The target is protein C2-DOMAIN ABA-RELATED 2 from Cryptomeria japonica.

Target sequence: MAAAAAAILKLHISKGTDLAVRDMWTSDPYVVVRLGHQKVKTRVVKNNLNPVWDEDLTLFVPHSEPLVLKLEVFDKDRMSKDDQMGNGEVDLGDLASAARMLKTSPAQSLAMKNKEGSPCIKCVDGHMVQQVFLDLQNVESGQLELHIKWVDFTH

Starting minibinder sequence: QYSLEEILELAKDKKYKALRYAIKFFAKIDPKNKEILKDFLEEDEDDEDEDEISFTNDEEEDKLIIAFLRILNEKAAQ

Predicted complex (target, then binder):
């Protein structure tokens, strides 16, 4: 029946920039990332609207799950429920396609590096990596910077 | 290389946060995997750190995770 996973995703959550204020005393942002039923999150960076996490998170691409990452930024609140500092989604379709092409057509994968989407998706040490600058939605301001590495394990 | 039993024995060490997460996740999403992994799951009830999900980017742990997933895929295919 189901193969356990199609790939491993290595997420590097680099930083947030110009995050929106939610708490008048402090802004303590952290990131929650969801893929299907999976949920991972960064540590909290205290009192910073331009946080640097530089934190690695691991997610697993199940064989039949949707290929959309959902990201939310929260302000950690000690006295009440955490407030959301924006959200966004990353469609992994292009990354998955690039990874498939790398596995089946190595010469064509080199040529693909020069295409319209190629500057943000490139091959690093045999793995396709996507750089993402995500403008946060439902909020006045804020951007996340992250990389996504697709690790294939069919050897 | 590693057998499933060897990997699960190594995963008892809580320093392998990513490996332990993978085992629990794949057991949760598929009842067939839950049965395969039941002995490990029964031993570990520390519902610890849903809030702490930062994993060490350790190449050796990645190899264990890959080996685990390959074995799990092989057993699921039977």
């Amino acid at each position: 029946m189901a193969a356990a996973a199609a790939a491993i995703l290595k997420l590097h959550i680099s930083k947030g920039t110009d995050l929106a204020v939610r708490d008048m005393w402090t802004s303590d942002p952290y990131v929650v990332v969801r893929l299907g039923h999976q949920k991972v999150k960064t540590r909290v960076v205290k009192n910073n609207l331009n946080p640097v996490w530089d934190e690695d998170l691991t997610l697993f691409v199940p064989h039949s799950e949707p290929l959309v990452l959902k990201l939310e930024v929260f302000d950690k609140d000690r006295m009440s429920k955490d407030d959301q500092m924006g959200n966004g989604e990353v469609d992994l379709g292009d990354l998955a396609s690039a990874a498939r092409m790398l596995k089946t057509s190595p010469a064509q994968s080199l040529a693909m590096k020069n295409k319209e989407g190629s500057p943000c998706i490139k091959c690093v040490d045999g793995h396709m990596v996507q750089q993402v600058f995500l403008d946060l939605q439902n909020v006045e301001s804020g951007q996340l910077e992250l990389h996504i590495k697709w690790v294939d394990f069919t050897h | 290389q590693y057998s499933l039993e060897e990997i699960l024995e190594l995963a008892k060490d809580k320093k392998y946060k990513a490996l332990r997460y993978a085992i629990k996740f794949f057991a949760k999403i598929d009842p067939k995997n839950k049965e395969i992994l039941k002995d490990f799951l029964e031993e570990d009830e520390d519902d610890e750190d849903e809030d702490e999900i930062s994993f060490t980017n350790d190449e050796e742990e990645d190899k264990l995770i890959i080996a685990f997933l390959r074995i799990l895929n092989e057993k699921a295919a039977q």

Every structure and binding outcome here comes from computation, and none has been measured.

Q: The first step is A18L. Ala18, in the binder's helix 2, only grazes target Phe60. How is this variant predicted to fare against the starting design?

A: It fares better and becomes the running best. Leu18 rests against target Thr58 and Phe60, and binder Leu69 and Asn73 gain contact with target Ala5. The longer nonpolar side chain probably covers strand surface that alanine cannot reach.

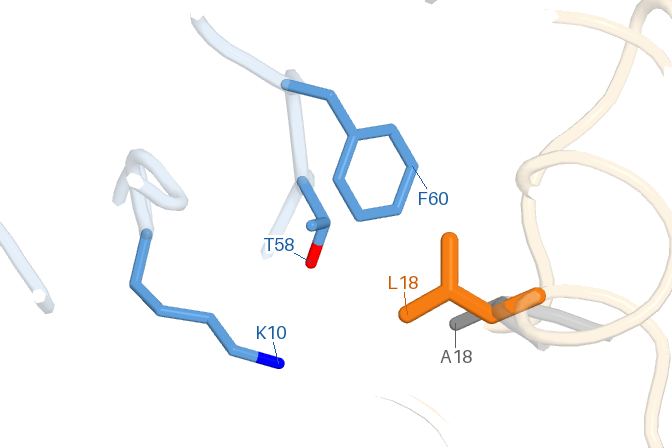
A18L beside target Lys10, Thr58 and Phe60, with the old side chain gray, the new one orange and target residues blue. The close-ups each come from a single predicted structure, whose polar contacts are dashed; only those that persist from model to model count as bonds in the text.

Q: In binder helix 4, Asp62 forms a salt bridge with target Lys10, and Leu69 lies against target Ala5, Ile8, Phe60 and Phe153. What is the call on D62Q with L69W: keep, cut or indifferent?

A: Cut; predicted binding worsens. Gln62 only brushes target Lys10, Trp69 meets target Ala6 and Phe153, and the binder shifts. The lost salt bridge, the bulk of tryptophan or both may be responsible.

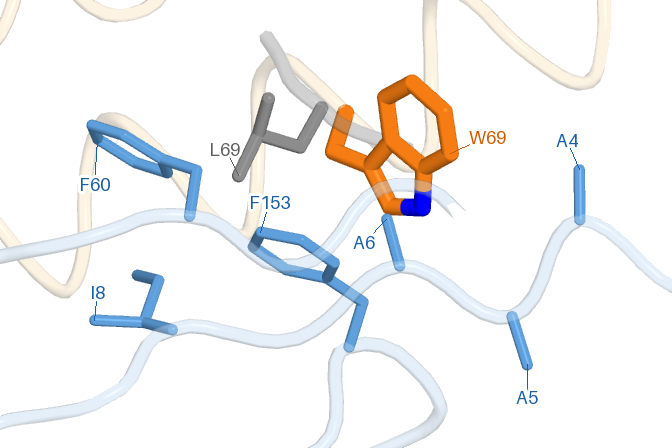
L69W with target Ala5, Ala6, Ile8, Phe60 and Phe153.

Q: Binder Leu18 contacts target Thr58 and Phe60. In a binder loop, Asp51 grazes target Lys39 and Phe55 leans on target Leu57. Does combining L18G, D51A and F55N weaken predicted binding?

A: Yes, it does. Ala51 and Asn55 keep the same neighbours, but Gly18 gives up target Thr58 and scarcely reaches Phe60. Glycine removes nonpolar surface and tends to destabilize helices, making it a plausible cause, though it is not tested alone.

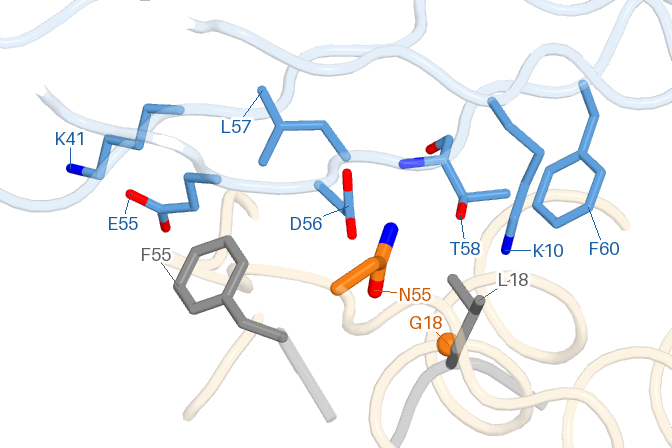
F55N and L18G with target Asp56, Leu57, Thr58 and Phe60.

Q: Tyr21 in binder helix 2 touches target Phe60, while binder Leu69 meets target Ala5, Ile8, Phe60 and Phe153. Should I expect Y21R with L69F to boost binding?

A: Yes, a boost is predicted, and both changes join the running best. In a shifted pose, Arg21 keeps target Phe60 and hydrogen-bonds to the backbone of target Thr58. Phe69 contacts target Ala4, Ala5, Phe60 and Phe153, while binder Phe26 leaves target Ala5 and Phe60. Arginine offers a nonpolar stem with a polar tip, and phenylalanine may suit the hydrophobic patch, but their contributions cannot be separated.

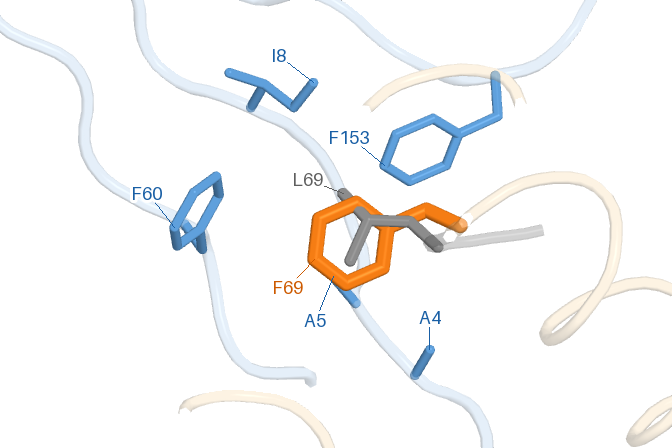
L69F among target Ala4, Ala5, Ile8, Phe60 and Phe153.

Q: Ile29, in binder helix 2, sits against target Ala4. What is the expected binding outcome of I29L?

A: Binding is expected to stay about the same, so the running best stands. Leu29 also meets target Ala4, and the two similarly sized nonpolar residues seem interchangeable here.

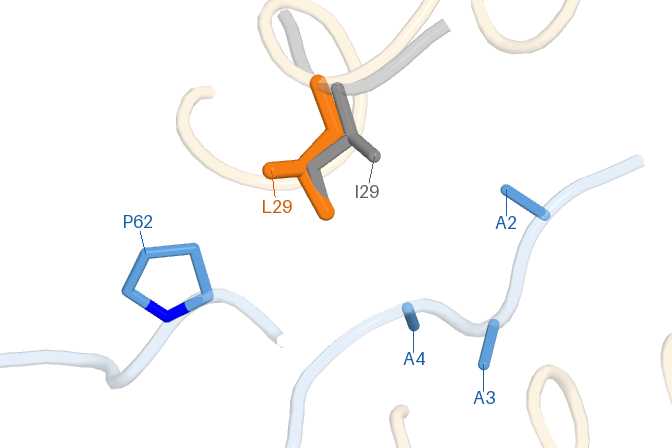
I29L near target Ala2, Ala3, Ala4 and Pro62.

Q: Binder loop residue Ser54 hydrogen-bonds to target Glu55, and Ala76 in binder helix 4 touches target Met1 and Ala3. How does S54G with A76I fare against the running best?

A: It is predicted to fare about equally, and neither change is kept. Gly54 makes a backbone hydrogen bond with target Lys41, and Ile76 meets target Ala2 and Ala4. Other contacts with the target's N-terminus come and go, so gains and losses may cancel.

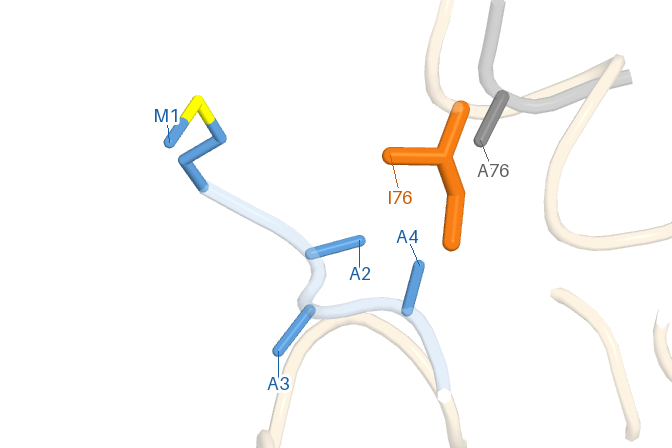
A76I beside target Met1, Ala2, Ala3 and Ala4.

Q: Binder loop residues Asp51 and Glu52 each lightly touch target Lys41. Is D51W with E52P a keep, a cut or indifferent?

A: Cut; modelled binding worsens. Trp51 lies along target Lys41, Pro52 has no lasting contact, and binder Arg21 loses its bond to target Thr58. Removing negative charges near a lysine may cost attraction, and proline may constrain the loop unfavorably.

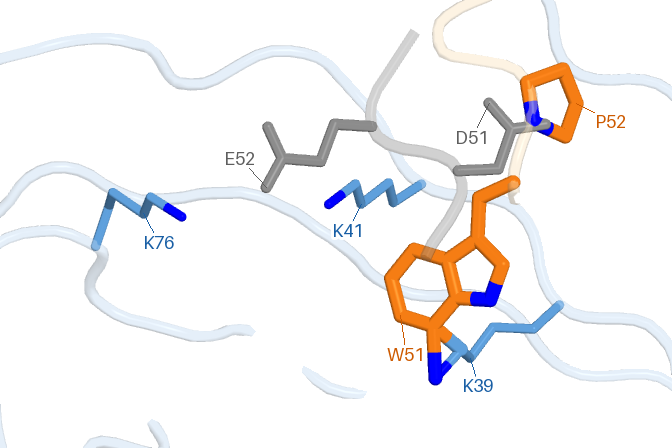
D51W and E52P with target Lys39, Lys41 and Lys76.

Q: Ala22, in binder helix 2, rests on target Phe60. Is the A22L variant predicted to bind less well than the running best?

A: Yes, far less well. The binder can no longer be placed reliably, so there are no new contacts to read. The helix probably lies too close to target Phe60 to accommodate leucine.

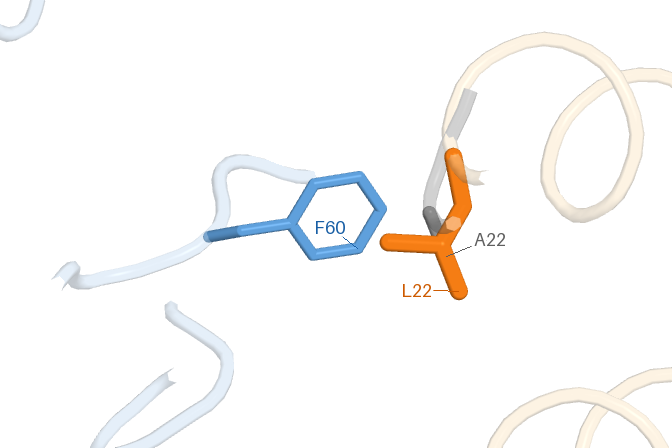
A22L next to target Phe60.

Q: Binder loop residue Asp30 contacts target Ala2, and Ile36 in binder helix 3 contacts target Met1. Should I expect a boost from D30L with I36L?

A: No, expect a decline. Leu30 only skims target Ala4, and Leu36 finds no stable partner. Looser contact with the target's N-terminus may explain it, and either change could contribute.

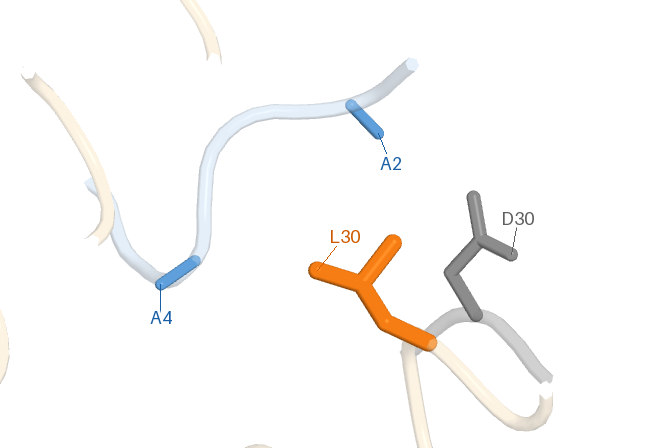
D30L near target Ala2 and Ala4.

Q: D30F alone replaces that same binder aspartate beside target Ala2. What is the expected outcome?

A: Diminished binding is expected. Phe30 reaches target Ala3 and Ala4, but binder Ile29 loses target Ala4. Both variants with a hydrophobic residue at position 30 fall behind, suggesting that this loop prefers a small polar one.

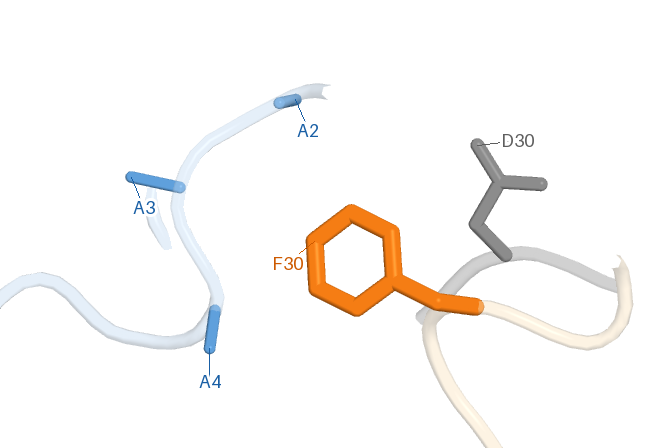
D30F beside target Ala2, Ala3 and Ala4.

Q: Binder Arg21 bonds to the backbone of target Thr58 and touches Phe60, while Phe25 on the same binder helix meets target Ala5, Gln38, Phe60 and Pro62. How does R21K with F25D fare?

A: It is predicted to fare far worse, with no dependable bound arrangement. Aspartate puts a charge against a mostly nonpolar patch, and lysine may not reproduce arginine's hydrogen bond. Either could be the cause.

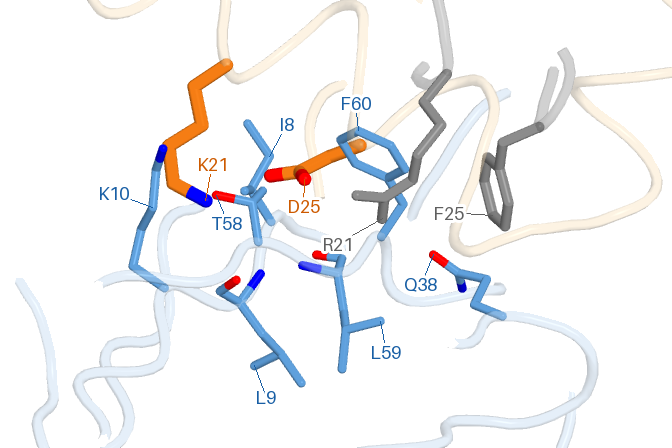
F25D and R21K laid onto the earlier design's pose, with target Gln38, Thr58, Leu59 and Phe60.

Q: Binder Arg21 and Ala22 both touch target Phe60, the arginine also bonding to target Thr58, and Leu72 in binder helix 4 touches target Ala4. What is the call on R21Y, A22G and L72F together: keep, cut or indifferent?

A: Cut; computed binding worsens. Tyr21 retains target Phe60 without the hydrogen bond, Gly22 hardly reaches that ring, and Phe72 makes no consistent contact. Binder Phe69 and Asn73 also lose target Ala4. Each change removes an interaction, so the cost may be shared.

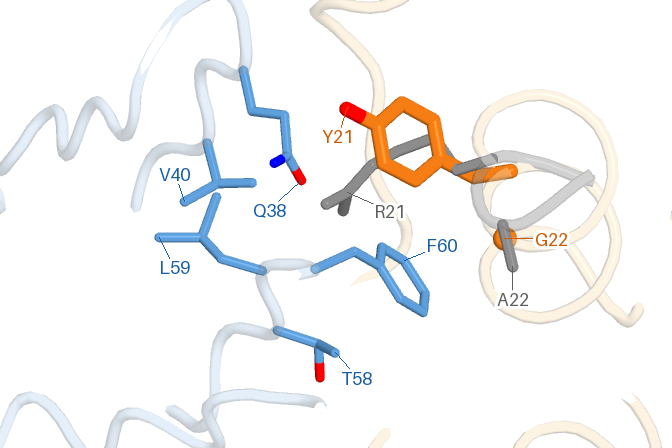
R21Y and A22G with target Gln38, Thr58 and Phe60.

Q: R21I with L72F again replaces the binder arginine at target Thr58 and Phe60 and the leucine at target Ala4. Is this variant predicted to bind less well?

A: Yes, less well. Ile21 merely grazes target Phe60, and Phe72 again lacks a steady partner. Binder Arg70 gains a backbone bond at target His155, while binder Asn73 loses one at target Ala5. Losing arginine plausibly matters, but this step and the previous one share L72F, which could also account for both declines.

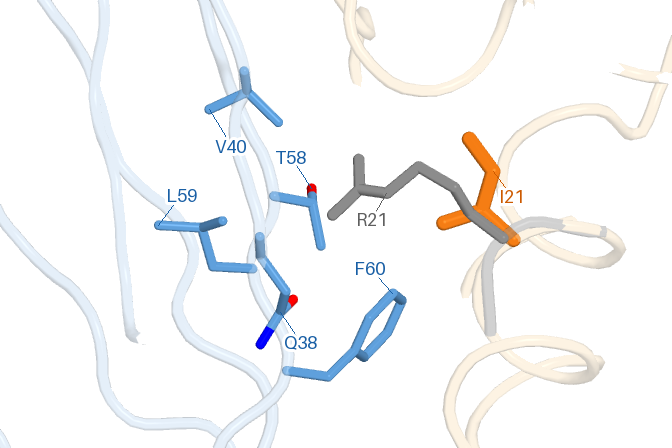
R21I with target Gln38, Val40, Thr58 and Phe60.

Q: Binder loop residue Ile53 now has no regular target contact, and binder Ala76 touches target Met1 and Ala3. Should I expect I53E with A76L to boost binding?

A: Yes, a boost is expected, and both changes are carried forward. Glu53 just reaches target Lys41, and Leu76 covers target Ala3 and Ala4. The pose shifts, moving binder Phe26 from target Ala4 onto Ala5, Phe60 and Pro62, while binder Leu18 and Phe25 give up some contact. Charge attraction and a larger nonpolar side chain may each help.

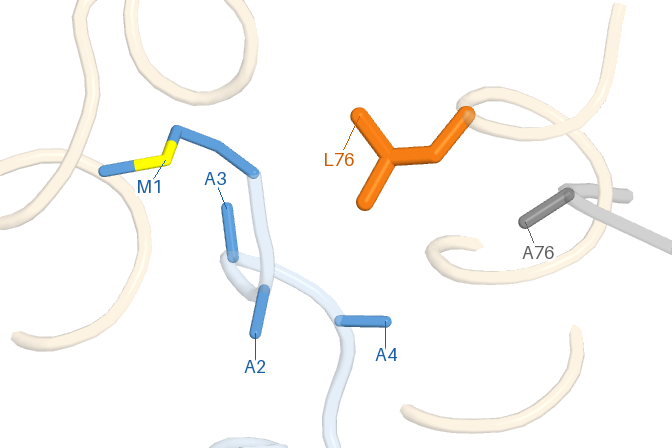
A76L beside target Met1, Ala2, Ala3 and Ala4.

Q: In this new running best, binder Ala22 still lies against target Phe60. What is the expected outcome of A22L now?

A: Greatly diminished binding is predicted, again without a trustworthy pose. The same result in a second background strengthens the inference that this position has little spare room.

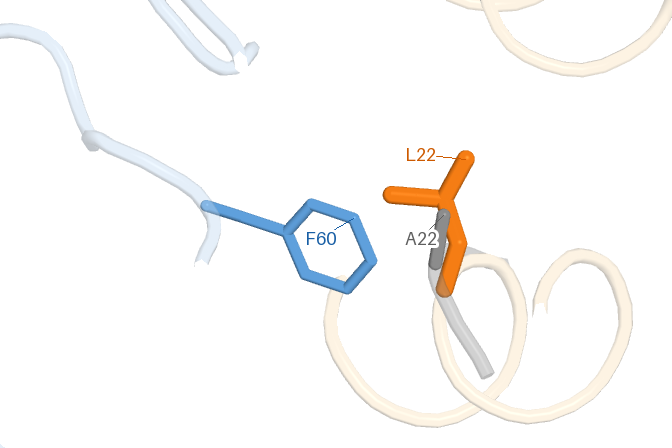
A22L with target Phe60.

Q: Binder Ile29 now contacts target Pro62, binder Phe55 brushes target Asp56 and Leu57, and binder Leu72 has no steady partner. How does the combination of I29L, F55Y and L72M fare?

A: It is predicted to fare better and becomes the running best. Leu29 meets target Ala3, Tyr55 skims target Asp56, and Met72 has no lasting contact. Binder Phe26 trades target Phe60 and Pro62 for Ala4, binder Ser54 settles against target Glu55, and binder Asn57 loses a bond to target Lys10. These contacts do not clearly explain the gain, and I29L alone was neutral earlier.

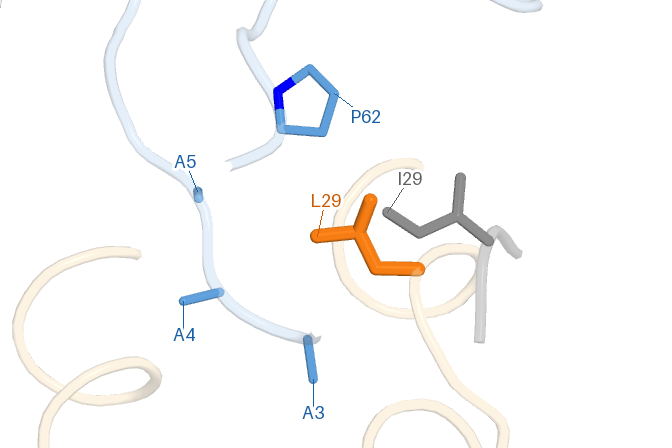
I29L near target Ala3, Ala4, Ala5 and Pro62.

Q: Binder Phe25 nestles against target Gln38, Phe60 and Pro62. Give me a call on F25Y: keep, cut or indifferent?

A: Cut; predicted binding worsens. Tyr25 keeps target Gln38 and Phe60 but loses Pro62. The only addition is a hydroxyl, which probably crowds the site or is costly to bury.

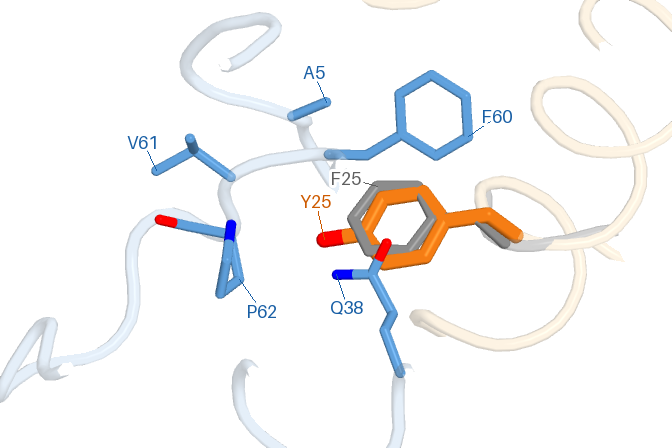
F25Y among target Gln38, Phe60, Val61 and Pro62.

Q: In binder helix 2, Leu18 contacts target Thr58 and Phe60, and Phe26 contacts target Ala4 and Ala5. Binder Tyr55 grazes target Asp56. Is a variant with L18S, F26V and Y55R predicted to bind less well?

A: Yes, less well. Ser18 retains only target Thr58, Val26 only target Ala4, and Arg55 meets target Glu55. Binder Leu29, Asp30 and Asn33 lose target Ala3, though helix 4 gains contact with target Ala4. Shrinking the hydrophobic side chains probably outweighs the gains.

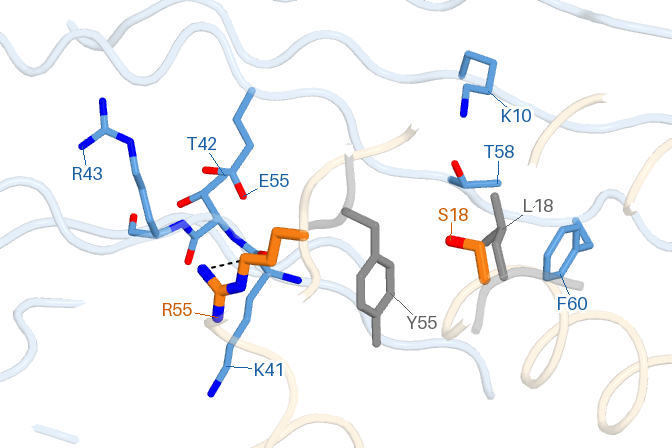
Y55R and L18S with target Lys41, Glu55, Thr58 and Phe60.

Q: Binder Leu18 sits on target Thr58 and Phe60, and binder Phe25 on target Gln38, Phe60 and Pro62. Should I expect L18Y with F25Y to boost binding?

A: No, expect a large decline. Tyr18 leaves target Phe60 and contacts target Val40, Leu57 and Thr58. Tyr25 exchanges target Pro62 for Ala5, and binder Arg21 moves its hydrogen bond from target Thr58 to Lys39. The drop exceeds that of F25Y alone, suggesting that the bulky Tyr18 adds its own disruption.

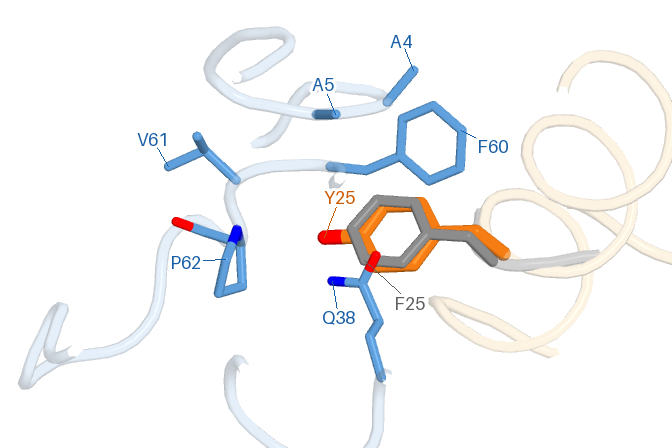
F25Y with target Ala5, Gln38, Phe60 and Pro62.

The overall best design carries A18L, Y21R, I29L, I53E, F55Y, L69F, L72M and A76L. It is predicted to bind far better than the start, with a confidently modelled interface.

Final sequence: QYSLEEILELAKDKKYKLLRRAIKFFAKLDPKNKEILKDFLEEDEDDEDEDEESYTNDEEEDKLIIAFFRIMNEKLAQ

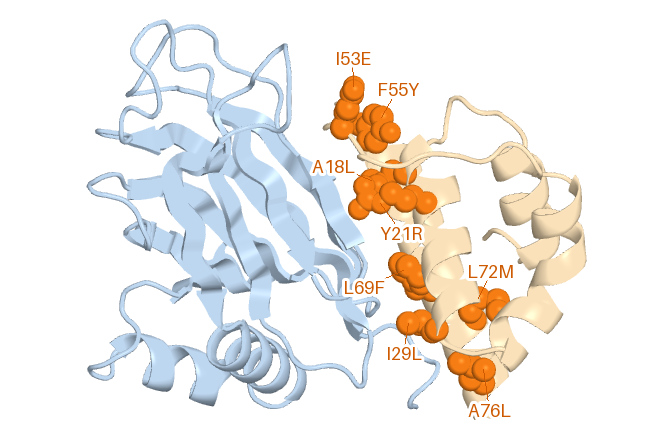
The final complex, with the target pale blue, the binder pale orange and side chains that differ from the start as orange spheres.

The predictions favor a binder that surrounds target Phe60 with closely fitted side chains. On binder helix 2, that means leucine at 18, a small alanine at 22, phenylalanine at 25, and an arginine at 21 that also bonds to the backbone of target Thr58. From helix 4, binder Phe69 spans target Ala5, Ile8, Phe60 and Phe153, supported by binder Ile65, Ile66 and Arg70.

Around this core, they favor nonpolar residues at binder positions 26, 29 and 76 against the target's N-terminal alanines, whose backbone bonds to binder Asn33 and Asn73. Acidic residues suit binder positions 51 and 62, opposite target Lys41 and Lys10 respectively. Several of these preferences rest on grouped changes or on contacts alone.

The clearest things to avoid in the binder are leucine at 22, tyrosine at 25 and phenylalanine at 30. Less directly, the predictions also disfavor a tiny residue or tyrosine at 18, replacing Arg21, aspartate at 25, tryptophan at 69, phenylalanine at 72, and removing the acids that face the target's lysines.